Designing a minibinder for the RQC P-site tRNA stabilizing factor

The target is the RQC P-site tRNA stabilizing factor from Deferribacterales.

Target sequence: MRIDKLLKVLMLIKRRTVANEMADEGFVLLNGRSAKPSTKVKAGDLIELDMWNYYKKLEIVEIPLKGSVPKKDVDKYVNVLEYRTKE

Starting binder: PPESLSPPSLARFIRRRFPRDLAVELKDAIDYRLGRVSREDYMEVAIVGFVGRARELRRELPRERAEELIDAVGKIMRRLAEEKARELLQ

Co-folded model of the target and the binder:
């Protein structure tokens, strides 16, 4: 699954076009390296969302098989390792 | 480009170069302060503006200069918008 789609499917970023632009400009890291929007992800991968106003680090537990995931089930697919706001 | 990275210089630059972005940030800050949007949604709308400005600055300026400005412009723009929203809603 593409990283931009994964971010949208798991509601980490509400709109896929936003996730795409965010990755394209280098604000999404995969295993410590800048990811392109089309970069494929797998279980065990570490994703960092490094914005001016927040930082979130997460680990992929399982790649969803469906194009949508119920909000209550998101925690089955990712572990949020760190979340902090920047001021 | 701004004269310096000081907050007053950045504020003048933002009002001159990104007046529409600043207006959007103000509306978003007002909506958030009024409870019309969640914190998560408010954080995401800031992403759109920030990424777009990063792209524009990187295109228009030397790389080193653009990278100095990207975070600073985002921080000052949010501060200006939130201060104005607070002022308008007191």
């Amino acid at each position: 699954m593409r990283i931009d789609k994964l971010l949208k499917v798991l509601m980490l970023i509400k709109r896929r076009t936003v996730a795409n632009e965010m990755a394209d400009e280098g604000f999404v890291l995969l295993n410590g390296r800048s990811a392109k929007p089309s970069t494929k992800v797998k279980a065990g991968d570490l994703i960092e969302l490094d914005m001016w106003n927040y930082y979130k680090k997460l680990e992929i537990v399982e790649i969803p098989l469906k194009g949508s995931v119920p909000k209550k089930d998101v925690d089955k697919y990712v572990n949020v390792l760190e979340y902090r706001t920047k001021e | 480009p701004p004269e310096s990275l000081s907050p007053p210089s950045l504020a003048r630059f933002i009002r001159r170069r990104f007046p529409r972005d600043l207006a959007v940030e103000l509306k978003d800050a007002i909506d958030y302060r009024l409870g019309r949007v969640s914190r998560e949604d408010y954080m995401e709308v800031a992403i759109v503006g920030f990424v777009g400005r990063a792209r524009e600055l990187r295109r228009e300026l030397p790389r080193e200069r653009a990278e100095e400005l990207i975070d600073a412009v985002g921080k000052i723009m949010r501060r200006l918008a939130e201060e104005k929203a607070r002022e308008l809603l007191q």

Every structure and outcome here is computed by a model, not measured in an assay.

Q: The starting binder is our template, and the model cannot place it reliably on the target, so its residues have no assignable contacts. What happens if round 1 changes R to W at position 39 and A to I at position 46, both in binder helix 3?

A: The pair gives a predicted loss and is dropped. The placement stays uncertain despite the added hydrophobic surface, so no contact explains the result.

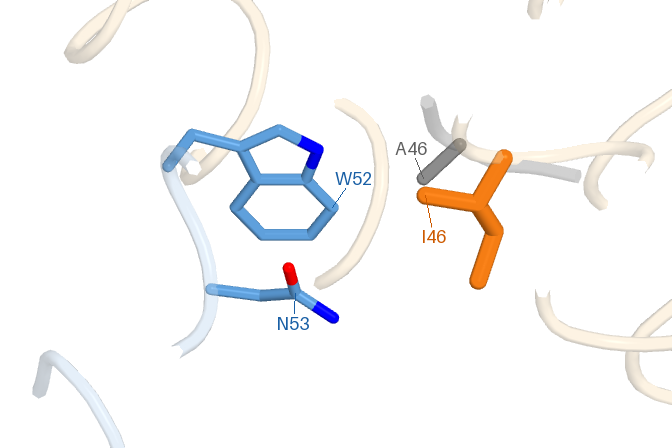
A to I at position 46, with the old side chain gray, the new one orange, and target W52 and N53 blue. Here and below, any dashes link polar atoms that lie close in one sampled model; the text goes by what most predictions agree on, which may be fewer bonds.

Q: What about round 2, with R to H at position 55 in helix 3 and K to Q at position 75 in helix 4?

A: This variant is less likely to bind, by the model. Both mutations remove positive charge, but their effects cannot be separated here.

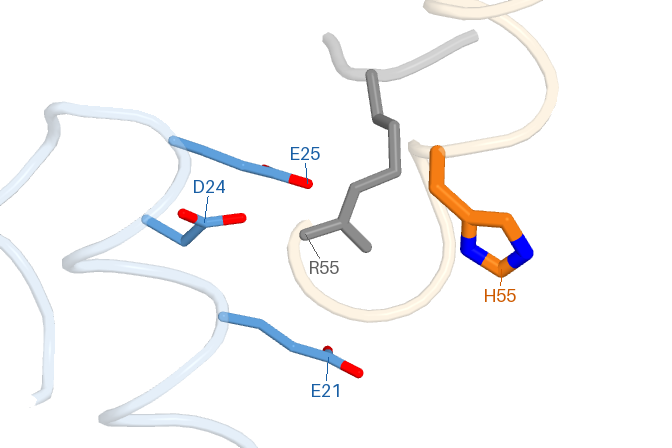
R to H at position 55, with target E21, D24 and E25.

Q: Round 3 changes R to Y at position 58, in helix 3. How does an aromatic ring fare in place of a flexible, charged side chain?

A: It is computed to be unfavorable. The modelled complex is too uncertain to say why.

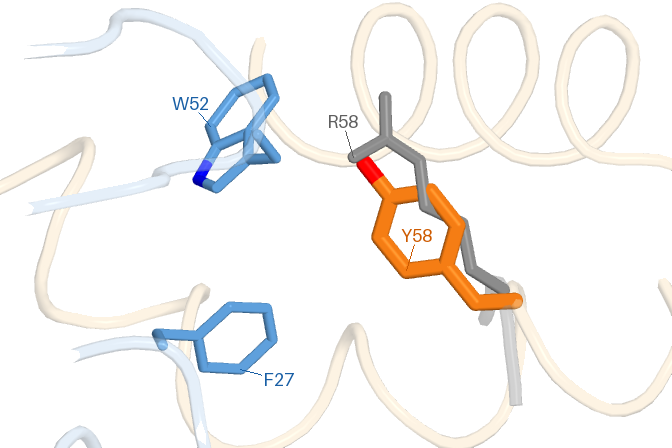
R to Y at position 58, with target F27 and W52 and the old binder overlaid on the new pose.

Q: What do you expect in round 4, from V to W at position 51 in helix 3 and R to Y at position 78 in helix 4?

A: The result is a predicted loss. Neither ring has a dependable partner, and either could be responsible.

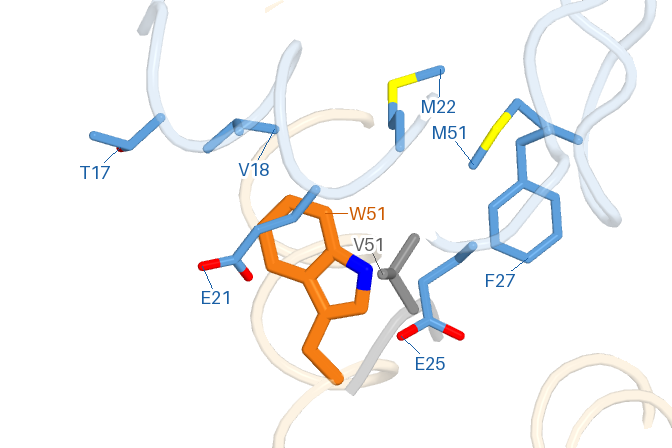
V to W at position 51, with target residues including V18, E21, M22, E25 and F27.

Q: Round 5 makes R to H at position 55 alone. What does it do with binder K75 intact?

A: Binding is less likely, by the model. This mutation is therefore enough for a loss by itself, though the structural cause is unclear.

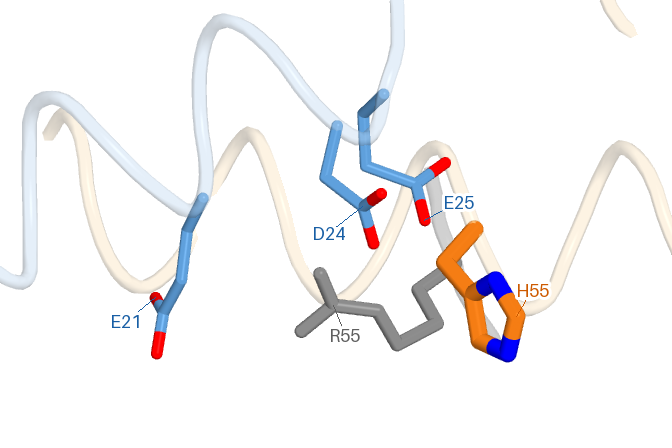
R to H at position 55, shown with target E21, D24 and E25.

Q: Round 6 changes I to R at position 47, in helix 3. Does a charge there help or hurt?

A: It brings a predicted loss. The position may prefer a hydrophobic side chain, an inference with no reliable structure of this variant behind it.

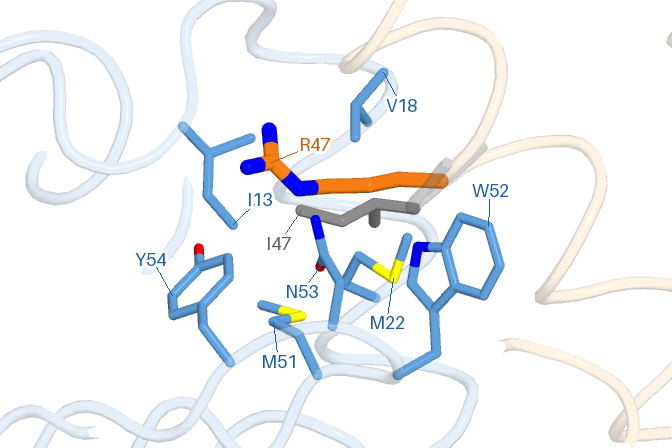
I to R at position 47, with target residues including V18, M22, M51 and W52.

Q: Round 7 changes M to I at position 43, also in helix 3. What comes of swapping one hydrophobic shape for another?

A: The swap is computed to be unfavorable. Methionine's flexibility may matter, but the binder's position is still unresolved.

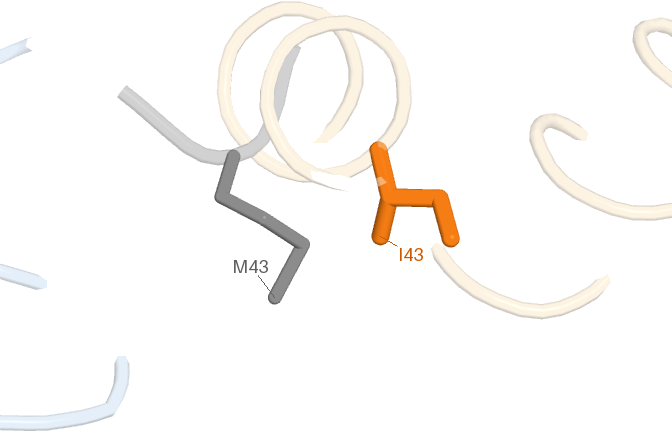
M to I at position 43, with the old binder laid over the new pose.

Q: In round 8 the mutation is R to Y at position 55. How does tyrosine compare with the template's arginine?

A: It is a predicted loss. With histidine also disfavored, arginine's charge or reach may be useful here.

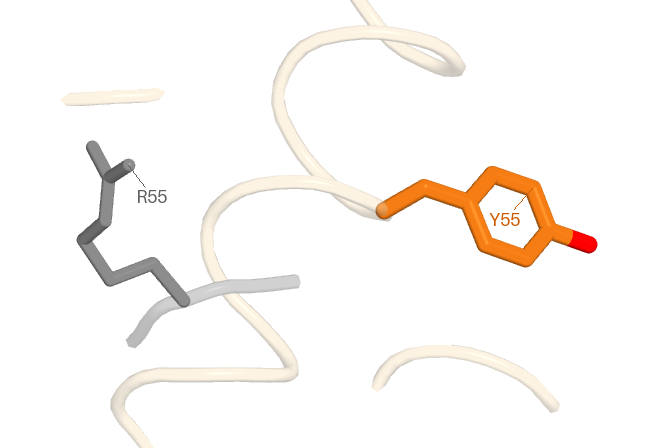
R to Y at position 55, with the old binder superimposed on the new pose.

Q: Round 9 takes an acid off helix 3, changing D to S at position 41. Which way does it go?

A: The design is less likely to bind, by the model. The negative charge may contribute, although no partner can be identified.

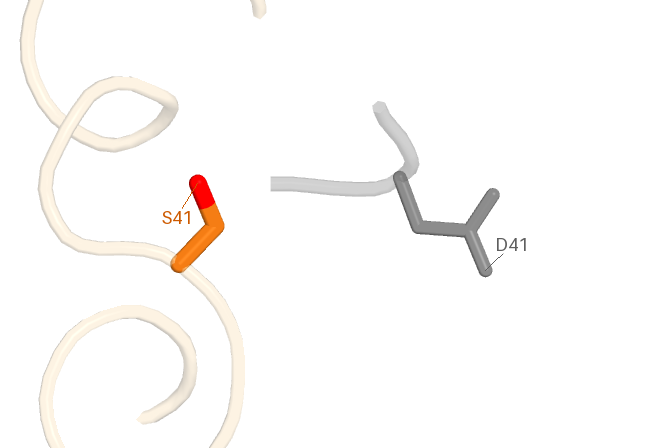
D to S at position 41, with the old binder aligned to the new pose.

Q: Round 10 combines M to F at position 43 with G to V at position 74, in helix 4. What does the extra bulk do?

A: Together they give a predicted loss. With no trustworthy arrangement of the two chains, the cause stays open.

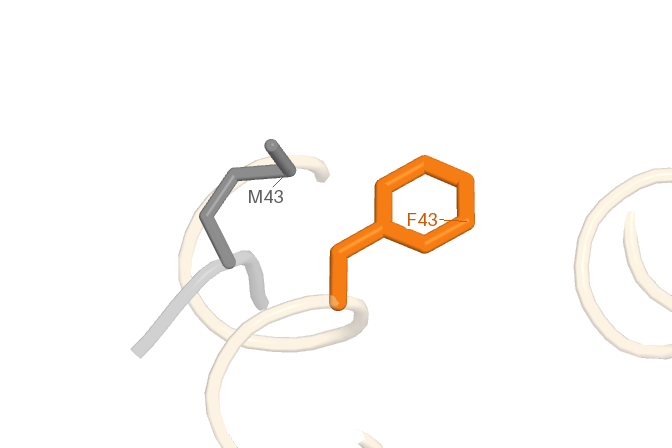
M to F at position 43, with the old binder overlaid on the new pose.

Q: How about round 11, with F to Y at position 50 and R to A at position 58, both in helix 3?

A: The combination is computed to be unfavorable. The added hydroxyl, the missing arginine or both could account for it.

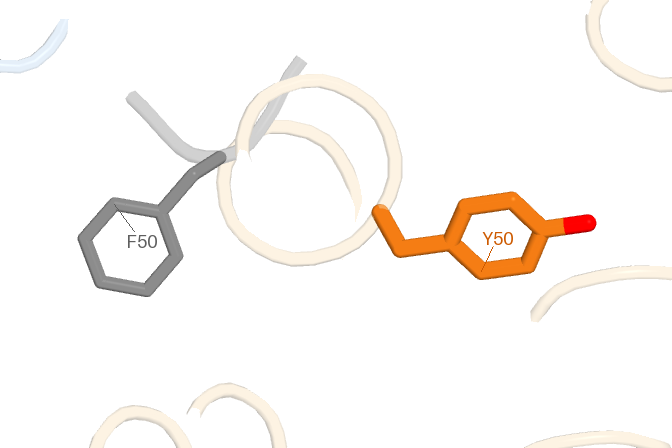
F to Y at position 50, with the old binder laid over the new pose.

Q: Round 12 changes F to M at position 50. Is a flexible chain better or worse than the ring?

A: Methionine makes binding less likely, by the model. Hydrophobicity alone seems insufficient here, and the ring's shape may count.

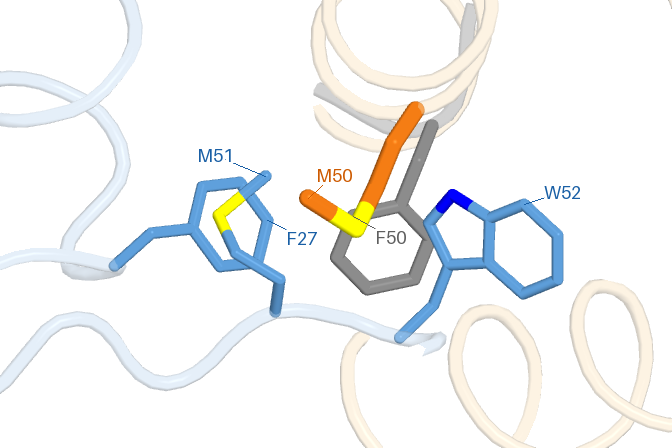
F to M at position 50, with target F27, M51 and W52.

Q: Round 13 pairs R to V at position 39 with M to Q at position 43. What follows?

A: A predicted loss follows, with no firm contacts to explain it. The template remains the starting binder.

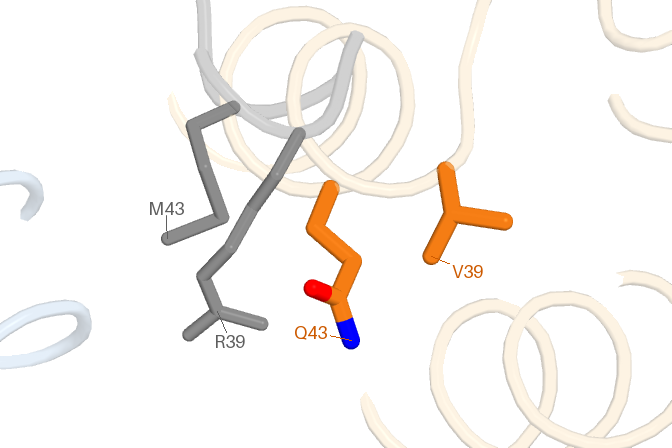
M to Q at position 43 and R to V at position 39, with the old binder superimposed on the new pose.

Q: Round 14 changes V to E at position 45, in helix 3, where the valine has no assignable contacts. How does an acid fare?

A: It gives a large predicted gain, and this variant becomes the template. The model now places the binder with confidence, and binder E45 forms a salt bridge with R15 in a target loop. Valine cannot pair with arginine's positive charge, so the new carboxylate probably helps hold helix 3 in one orientation.

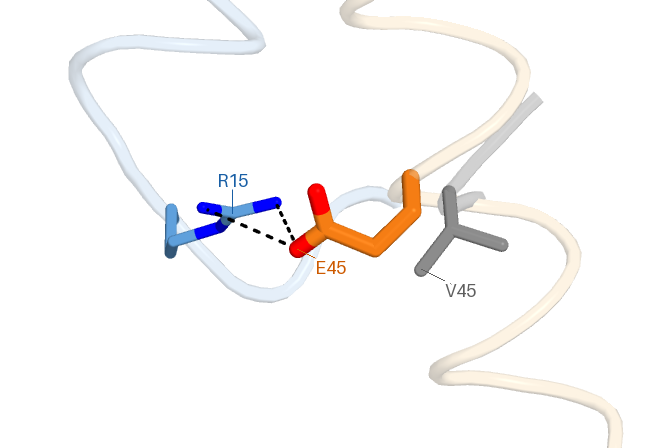
V to E at position 45, with target R15.

Q: Round 15 changes D to M at position 71 and R to L at position 78, both in helix 4. In the template, binder D71 rests against target W52, while binder R78 only grazes target W52 and N53. What happens when both turn hydrophobic?

A: The design is much more likely to bind, by the model, and both mutations join E45 in the template. Binder M71 lies against target F27, D50, M51 and W52, and binder L78 against W52. Elsewhere, binder M43 gains contact with target W52 and binder I47 with target V18, while binder R55 loses its salt bridge to target D24.

Methionine plausibly suits this mostly nonpolar patch better than aspartate, whose charge is costly to shield from water. Because the mutations come together, however, neither can take the credit alone.

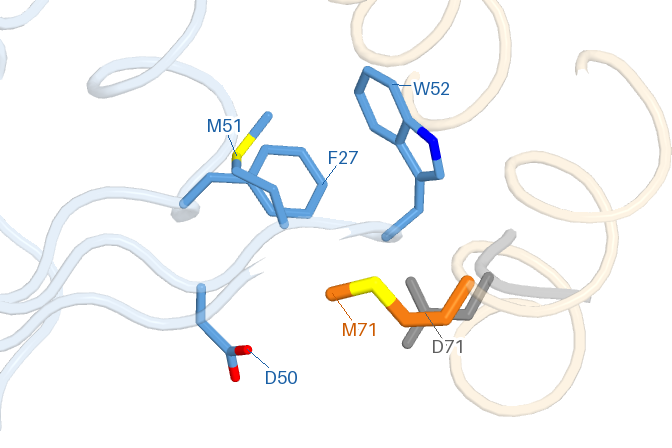
D to M at position 71, with target F27, D50, M51 and W52.

Q: Round 16 changes L to D at position 78, where the leucine leans on target W52. What does a short acid do beside that ring?

A: It is computed to be favorable, and D78 replaces L78 in the template. The aspartate keeps the contact with target W52 and adds a hydrogen bond to it. Two contacts disappear: binder M43 with target W52, and binder M71 with target D50. Tryptophan can donate a hydrogen bond despite its largely nonpolar character, and the new bond may outweigh the lost packing.

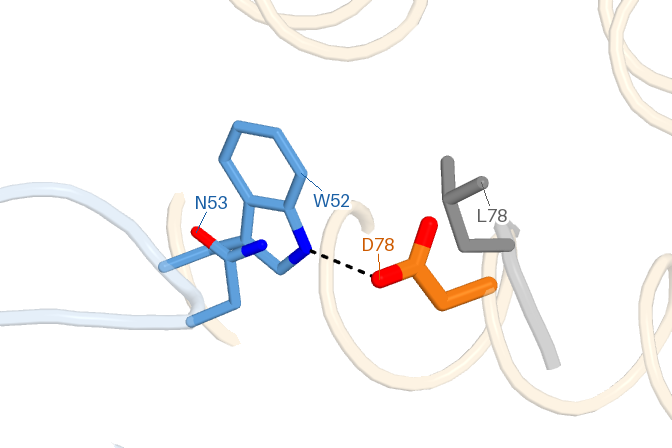
L to D at position 78, with target W52 and N53.

The round 16 variant ranks highest, with a large predicted gain over the start. It carries V to E at position 45, D to M at position 71 and R to D at position 78.

Final binder: PPESLSPPSLARFIRRRFPRDLAVELKDAIDYRLGRVSREDYMEEAIVGFVGRARELRRELPRERAEELIMAVGKIMDRLAEEKARELLQ

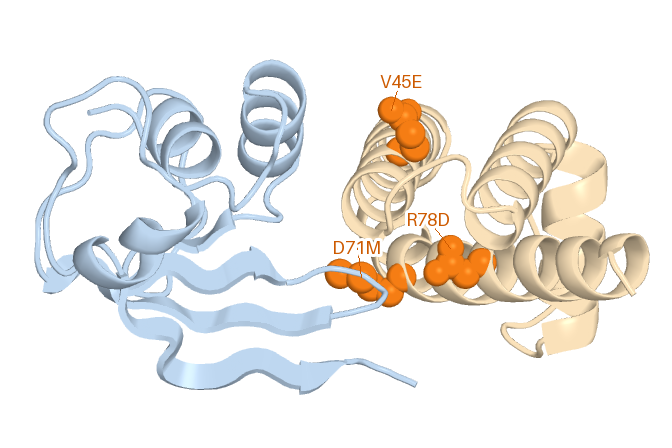
The whole final complex, with the target pale blue, the binder pale orange, and side chains that differ from the start as orange spheres.

What, then, does this target want? The predictions favor a hydrophobic center, built from binder helices 3 and 4, that covers target V18, M22, F27, M51 and W52. Binder I47 reaches V18, M22, M51 and W52, while binder F50 and M71 each meet F27, M51 and W52. Binder A46, V48, V51, A54 and I70 complete this nonpolar face.

Around that center, the predictions favor complementary charges and hydrogen bonds. Acids face the target's basic loop, with binder D41 pairing with target K14, and binder E44 and E45 with target R15. Further along helix 3, binder R55 and R58 form salt bridges with target E25. On helix 4, binder K75 hydrogen bonds to the backbone of target E87, and binder D78 to target W52.

The single mutations argue against serine at binder position 41, isoleucine at 43, arginine at 47, methionine at 50, and histidine or tyrosine at 55. Those comparisons involve uncertain structures, so they are cautions, though all except position 43 make sense in light of the final contacts. Overall, the predictions favor keeping charge out of the hydrophobic center, with acids opposite target K14 and R15, arginines opposite target E25, and a hydrogen bond acceptor beside target W52.